Engineer: The target is an RNase H type-1 domain-containing protein: MRVTIIADASFCPNTNVAGYGYWIATERGKQGGGGEMKGRVEGNIAAEMQAVANALHIALRLTLVQQKDEVLIQTDCMAAIDAFEGKRRNLPAQEWEAVQVLRRLRSDNDLQLVFRHVKGHTGKKEARFVTNKLCDRRAKEAMRRARARVQLENV
The starting binder is a nanobody, numbered sequentially along its chain: QGQLVESGGGLVQPGGSLRLSCADAGSSFSVDTMGWYRQAPGKERELVARIDILGRTDYADFVKGRFTISRDNAKSTLYLQMNSLKPEDTAMYYCAKSELFPPVKDELYWGQGTRVTVSA

In silico complex, binder last:
């Protein structure tokens, strides 16, 4: 069965906090959501890759992705796609860890993963671009909550 | 979501050993960060040991080499080998996990605990 996943992240370099947003669409059901990333995030690409890993993990937990599925993963971050496809070398630690998580989820569940770049901020009305914009908004809202909390602790 | 079920607790003399186990019925054990926590009467729950998906471990200072955390991904089971037990180790021991990587600001999933009593 083919599953579509869209994931996006929002990263604040001044506080090293991030948020993520996702959309999962299958014949078994659909789910959108997002949240704050716990702990220090070391860069924008790491945040985008962690958002992808989280989205696939959530899809498996909710049984929206199952054994032997083909999963189309969509992100607006080409550097994340290149890393997951093995086209980048000497990855920073958090990017490398996200690759390992995705590979283990793929292997444990015999998944076929296909990546597609979705250009952000297009204004286009097609569902995948509108849904990517919604994921971006969820990620920003979550990052802003995490940032506000860190800033209050520093007052 | 899986259920976490701890076992292996009991009564032991000072200097003795116990091995705690935690079985996870979930589908994502191999990518979860797992940990053992303990809570003595009248005290707050505290981390004992943690192990991540890469097998990297982190121990509380009071462990001082006496405990070893390990995981068996094929059996979806977390272990804590406890040696040289002291009366101060008397507590309820809990298994916990984060089902997401990296951990998000969501609650940890807890088992019900297993009691360890170290008494002469």
């Amino acid at each position: 069965m083919r599953v579509t996943i869209i994931a996006d992240a929002s990263f604040c370099p001044n506080t090293n906090v991030a948020g993520y947003g996702y959309w999962i669409a299958t014949e078994r059901g659909k789910q959108g959501g997002g949240g704050e990333m716990k702990g220090r995030v070391e860069g924008n690409i790491a945040a985008e890759m962690q958002a992808v890993a989280n989205a696939l993990h959530i899809a498996l937990r909710l049984t929206l992705v199952q054994q032997k599925d083909e999963v189309l993963i969509q992100t607006d971050c080409m550097a994340a796609i290149d890393a997951f496809e093995g086209k980048r070398r000497n990855l920073p630690a958090q990017e490398w860890e996200a690759v390992q998580v995705l590979r283990r989820l793929r292997s444990d569940n015999d998944l076929q993963l296909v990546f597609r770049h979705v250009k952000g901020h297009t204004g286009k009305k097609e569902a995948r671009f509108v849904t990517n914009k919604l994921c971006d908004r969820r990620a920003k809202e979550a990052m802003r909550r995490a940032r506000a909390r860190v800033q209050l602790e520093n007052v | 979501q899986g259920q976490l079920v701890e076992s292996g607790g009991g009564l032991v003399q000072p200097g003795g050993s116990l091995r705690l186990s935690c079985a996870d019925a979930g589908s994502s054990f191999s990518v979860d960060t797992m940990g053992w926590y303990r809570q003595a009467p009248g005290k707050e729950r505290e981390l004992v040991a943690r192990i991540d998906i890469l097998g990297r471990t982190d121990y509380a200072d009071f462990v001082k080499g006496r405990f070893t955390i390990s995981r068996d991904n094929a059996k979806s089971t977390l272990y804590l080998q406890m040696n040289s037990l002291k009366p101060e180790d008397t507590a309820m021991y809990y298994c916990a996990k984060s089902e997401l990587f990296p951990p998000v600001k969501d609650e940890l999933y807890w088992g019900q605990g297993t009691r360890v009593t170290v008494s002469a």
Where do they meet?

Analyst: The binder's three CDR loops cover a mostly helical target surface, where His57, Ile58 and Val101 lie among charged residues such as Arg61, Glu97 and Arg104. Every structure and outcome here is predicted, with no binding measurements involved.

Engineer: In CDR1, binder Val31 rests against target Val101 and Arg104. What would you expect from Val31Asn?

Analyst: Expect weaker binding, likely. No reliable pose emerges, but a polar amide may suit this hydrophobic contact poorly. The start remains the template, our best design so far.

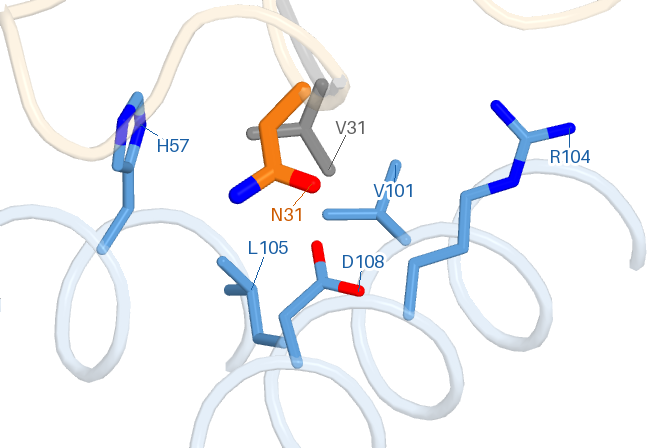
Val31Asn is overlaid on the template's pose near target Val101 and Arg104, with the old side chain gray, the new orange and target residues blue. Only one of the repeated predictions is pictured each time, with dashes for its possible hydrogen bonds; the description keeps to bonds found in a majority of the models.

Engineer: Binder Ser28 hydrogen-bonds to target His57, and Ile53's backbone to target Arg104. Could you check whether Ser28Gly/Ile53Asn gives the target a stronger partner?

Analyst: No, a weaker one is predicted. Its placement is uncertain, and neither swap can be blamed alone.

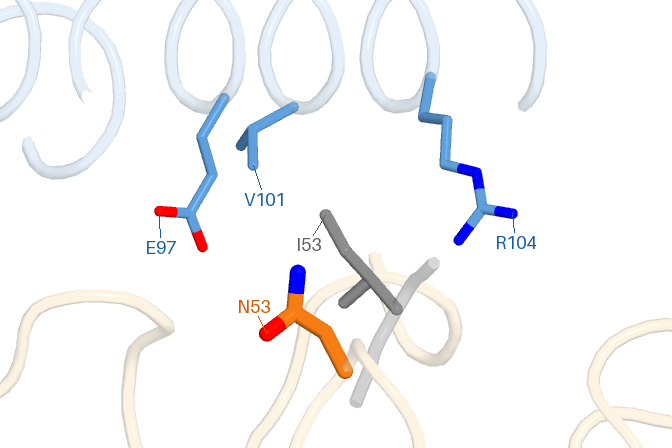
Ile53Asn is shown with target Glu97, Val101 and Arg104.

Engineer: Binder Leu54 touches target Trp96 and Glu97, Glu99 bonds to target His57 and Arg61, and Lys105 grazes target Lys38. Is Leu54Val/Glu99Asn/Lys105Tyr favourable or unfavourable?

Analyst: Unfavourable for predicted binding, with no dependable structure to explain why.

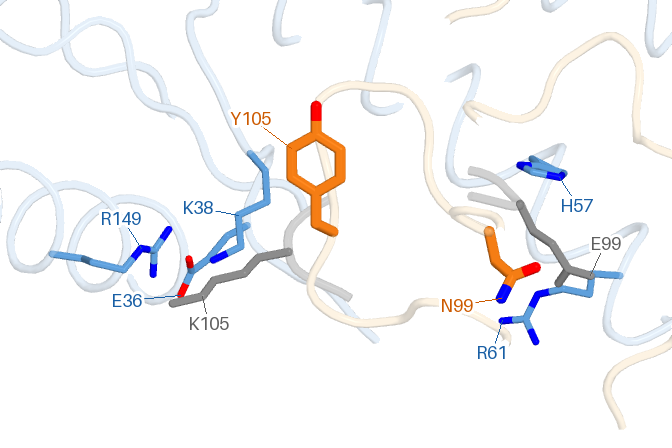
Lys105Tyr and Glu99Asn are shown with target Lys38, His57 and Arg61.

Engineer: In CDR3, binder Pro103 leans on target Lys38. How would Pro103Tyr change engagement?

Analyst: It weakens modelled engagement. The pose is unresolved, though a bulky ring may fit poorly here.

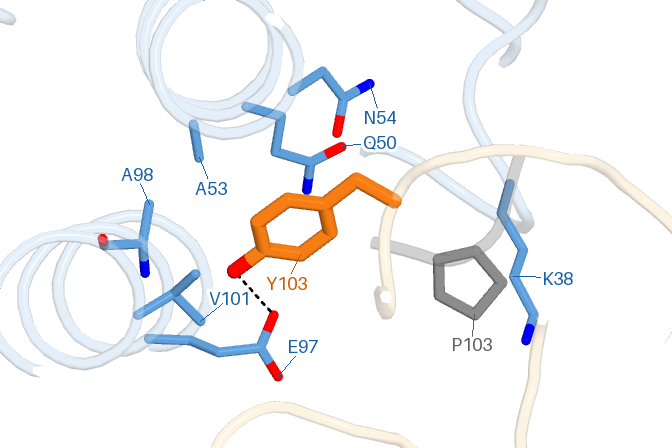
Pro103Tyr is shown with target Lys38, Gln50 and Asn54.

Engineer: Back at binder Val31, against target Val101 and Arg104, is Val31Leu predicted to strengthen or weaken binding?

Analyst: Predicted to weaken it, with no trustworthy pose. Leucine is also hydrophobic, so valine's size and shape probably matter.

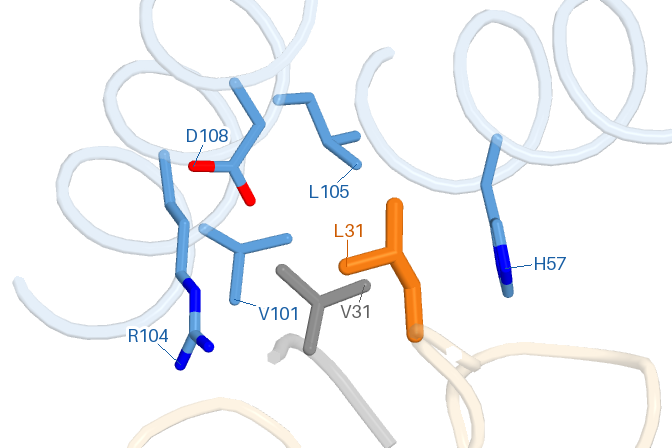
Val31Leu is overlaid on the template's pose near target Val101, Arg104 and Leu105.

Engineer: Binder Ser28 and Glu99 both hydrogen-bond to target His57, Glu99 also pairs with target Arg61, and Pro102 touches target Gln50. What is the expected outcome of Ser28Thr/Glu99Phe/Pro102Phe?

Analyst: Probably much improved binding, and this mutant becomes the template. Thr28 nestles against target His57, Leu60 and Leu105, Phe99 covers target Ala53, Asn54, His57 and Val101, and Phe102 meets target Ile58. Binder Asp32 gains a hydrogen bond to target His57. Burying more hydrophobic surface plausibly helps, though the swaps share the credit.

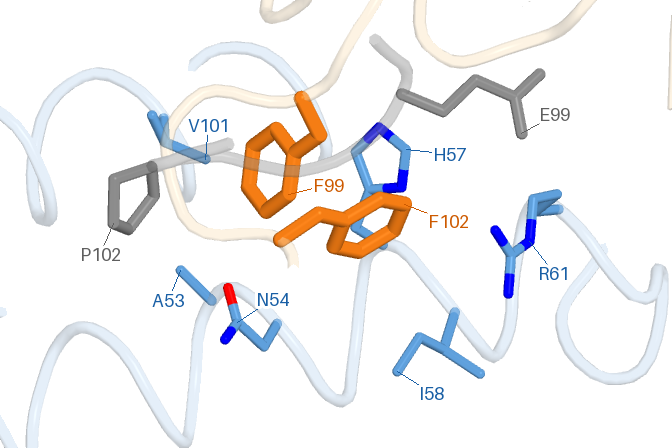
Pro102Phe and Glu99Phe are shown near target His57, Ile58 and Val101, with the old binder overlaid on the new pose.

Engineer: Binder Val31 now touches target Val101, Arg104 and Leu105, while Phe101 spans target Gln50, Ala53, Glu97, Ala98 and Val101. What would you expect from Val31Ile/Phe101Leu?

Analyst: Expect much weaker binding. Ile31 meets target His57 and Leu105, and Leu101 target Ala53 and His57. Both positions let go of target Val101, which may contribute.

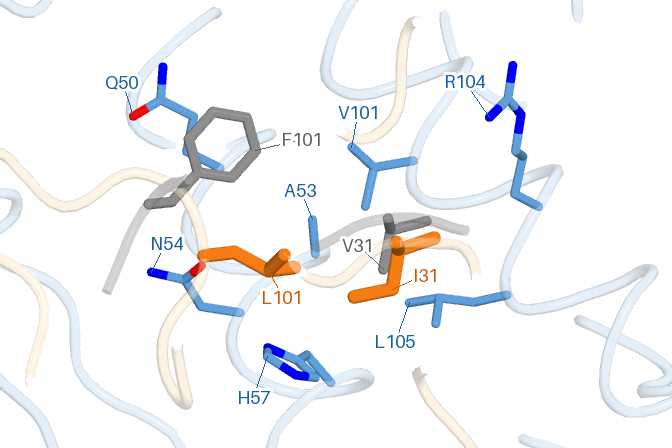
Phe101Leu and Val31Ile are shown with target Ala53, His57, Val101 and Leu105.

Engineer: Binder Thr28 lies against target His57, Leu60 and Leu105, sharing the last with binder Val31. Does Thr28Leu/Val31Tyr make a stronger partner?

Analyst: No, a far weaker one is predicted. There is no reliable pose, but two larger side chains might crowd the helices.

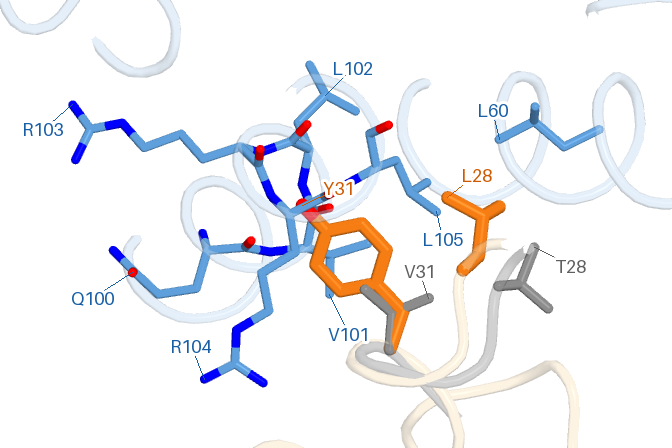
Val31Tyr and Thr28Leu are overlaid on the template's pose near target Leu60, Val101 and Leu105.

Engineer: Binder Leu100 contacts target Glu97, on the same helix that Val31 touches. State whether Val31Ile/Leu100Phe is favourable or unfavourable.

Analyst: Strongly unfavourable for computed binding, with no settled pose. Val31Ile recurs in two poor mutants, which is suggestive, but neither isolates it.

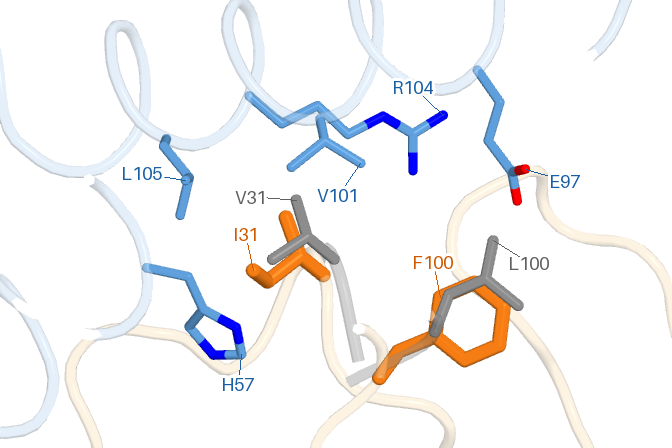
Val31Ile and Leu100Phe are shown with target Glu97, Val101 and Arg104.

Engineer: Binder Pro103 now only brushes target Glu36. How would Pro103Arg change engagement?

Analyst: It strengthens predicted engagement and joins the template. Arg103 lies against target Lys38, and binder Phe99's backbone gains a hydrogen bond to that lysine. These contacts, perhaps helped by a freer backbone, seem to outweigh the like charge of nearby target Arg149.

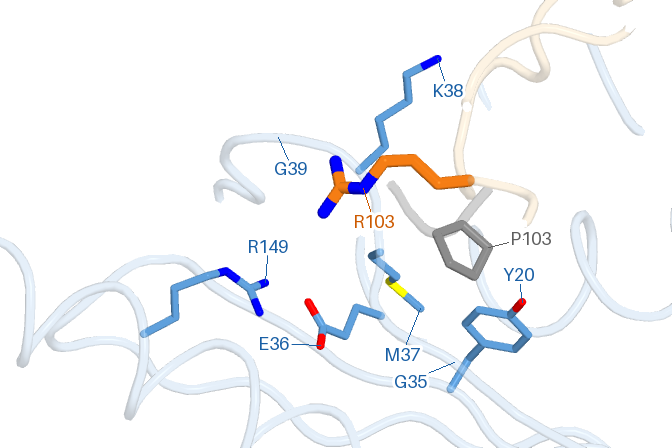
Pro103Arg is shown with target Glu36, Lys38 and Arg149.

Engineer: Binder Val31 and Ile53 both contact target Arg104, while Phe101 covers the patch around target Ala53 and Ala98 and bonds to target Lys38's backbone. Is Val31Asn/Ile53Tyr/Phe101Thr predicted to strengthen or weaken binding?

Analyst: Predicted to weaken it greatly. Asn31 hydrogen-bonds to target Val101's backbone and Tyr53 to target Glu97, but Thr101 scarcely reaches the surface. The pose shifts, and binder Ser30 and Phe99 lose backbone hydrogen bonds. The new contacts apparently cannot compensate.

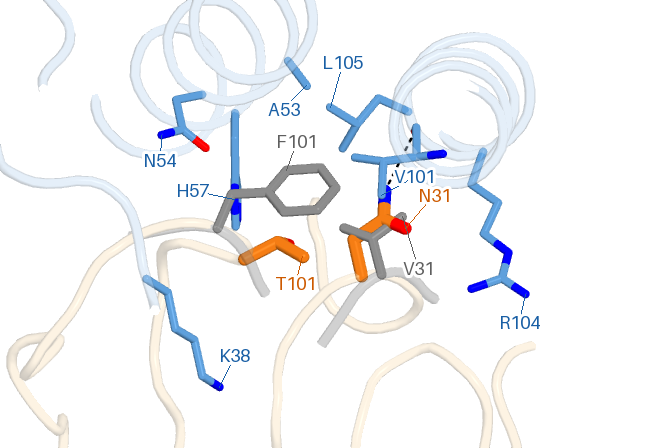
Phe101Thr and Val31Asn are shown with target Lys38, Val101 and Leu105.

Engineer: Binder Thr28 hydrogen-bonds to target His57 and touches target Leu60 and Leu105, while Leu100 meets target Glu97. What is the expected outcome of Thr28Asn/Leu100Pro?

Analyst: Probably diminished binding. Asn28 keeps target Leu105 and bonds to target Asn109, while Pro100 makes only glancing contact. Binder positions 28 and 32 both lose their bonds to target His57, a possible cause.

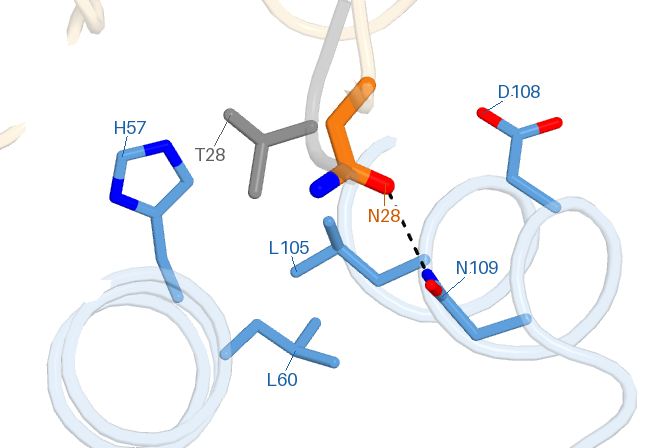
Thr28Asn is shown with target His57, Leu105 and Asn109.

Engineer: Binder Ser27's backbone bonds to target Asn109, and Phe99's ring now rests on target His57 and Arg61. What would you expect from Ser27Thr/Phe99Leu?

Analyst: Expect much weaker binding. Thr27 loses that bond, and Leu99 keeps the backbone bond to target Lys38 without replacing the ring's packing. Either loss could matter.

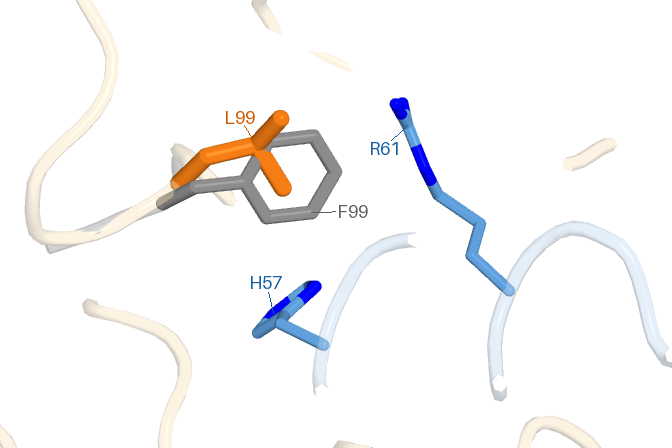
Phe99Leu is shown with target His57 and Arg61.

Engineer: With binder Leu100 against target Glu97, could you check whether Leu100Pro alone gives a stronger partner?

Analyst: No, a roughly equivalent one is predicted, so the template stays. Pro100 touches target Val101 instead, and binder Thr28 loses its hydrogen bond to target His57. This points to Thr28Asn as the earlier pair's liability, probably through more than that one bond.

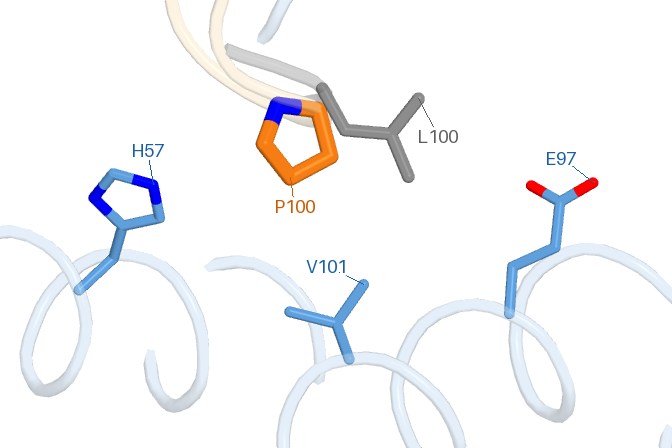
Leu100Pro is shown with target His57, Glu97 and Val101.

Engineer: Binder Asp32 bonds to target His57, Leu54 skims target Arg104, and Phe101 covers the patch around target Ala53 and Ala98. Is Asp32Leu/Leu54Asp/Phe101Leu favourable or unfavourable?

Analyst: Very unfavourable for predicted binding, with no credible pose. Removing a hydrogen-bonding group and an aromatic ring could both cost, but the swaps cannot be separated.

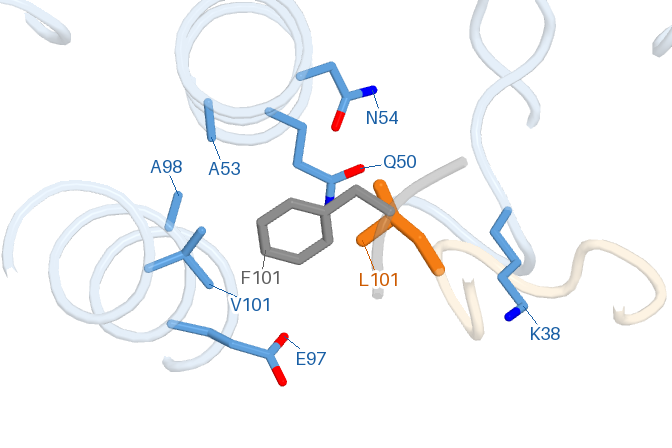
Phe101Leu is overlaid on the template's pose near target Gln50, Ala53 and Ala98.

Engineer: Binder Ile53 bonds through its backbone to target Arg104, and Leu100 still touches target Glu97. How would Ile53Phe/Leu100Phe change engagement?

Analyst: It strengthens modelled engagement, making this the template. Phe53 keeps the bond and adds packing against target Glu97 and Val101, while Phe100 covers target Asn54, His57 and Val101. Broader coverage of the helices probably outweighs some lost contacts with target Lys38, though neither swap is isolated.

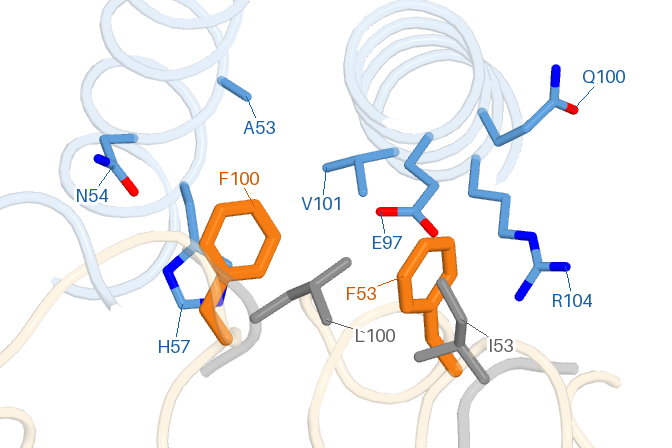
Ile53Phe and Leu100Phe are shown with target Asn54, His57, Glu97 and Val101.

Engineer: Which design is best overall?

Analyst: That mutant, carrying Ser28Thr/Ile53Phe/Glu99Phe/Leu100Phe/Pro102Phe/Pro103Arg. It has a confidently modelled interface and far better predicted binding than the start: QGQLVESGGGLVQPGGSLRLSCADAGSTFSVDTMGWYRQAPGKERELVARIDFLGRTDYADFVKGRFTISRDNAKSTLYLQMNSLKPEDTAMYYCAKSFFFFRVKDELYWGQGTRVTVSA

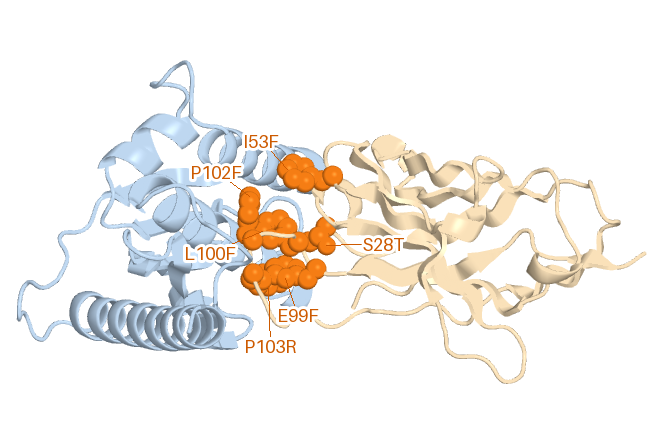
The final complex shows the target in pale blue and the binder in pale orange, with side chains changed from the start as orange spheres.

Engineer: What does this target want from a binder?

Analyst: The predictions favour aromatic coverage of its helices, with phenylalanines at binder positions 53 and 99 through 102. Their roles shift between models: Phe102 ends up on the patch around target Ala53 and Ala98 that Phe101 occupies earlier. In CDR1, they favour compact Thr28 and Val31 against target Leu105.

Polar contacts surround this core. Binder Ser30 bonds to target Arg104 and Asp108, Arg56 pairs with target Glu97, and binder Asp32 and Asp106 pair with target Arg61. Arginine is favoured at binder position 103, finally reaching target Tyr20, Asn54, His57 and Ile58.

The predictions argue against polar or larger replacements for binder Val31, and against Tyr103 in the starting loop. Mutants that shrink binder Phe99 or Phe101, or replace Thr28, also fare worse, although each carries other swaps.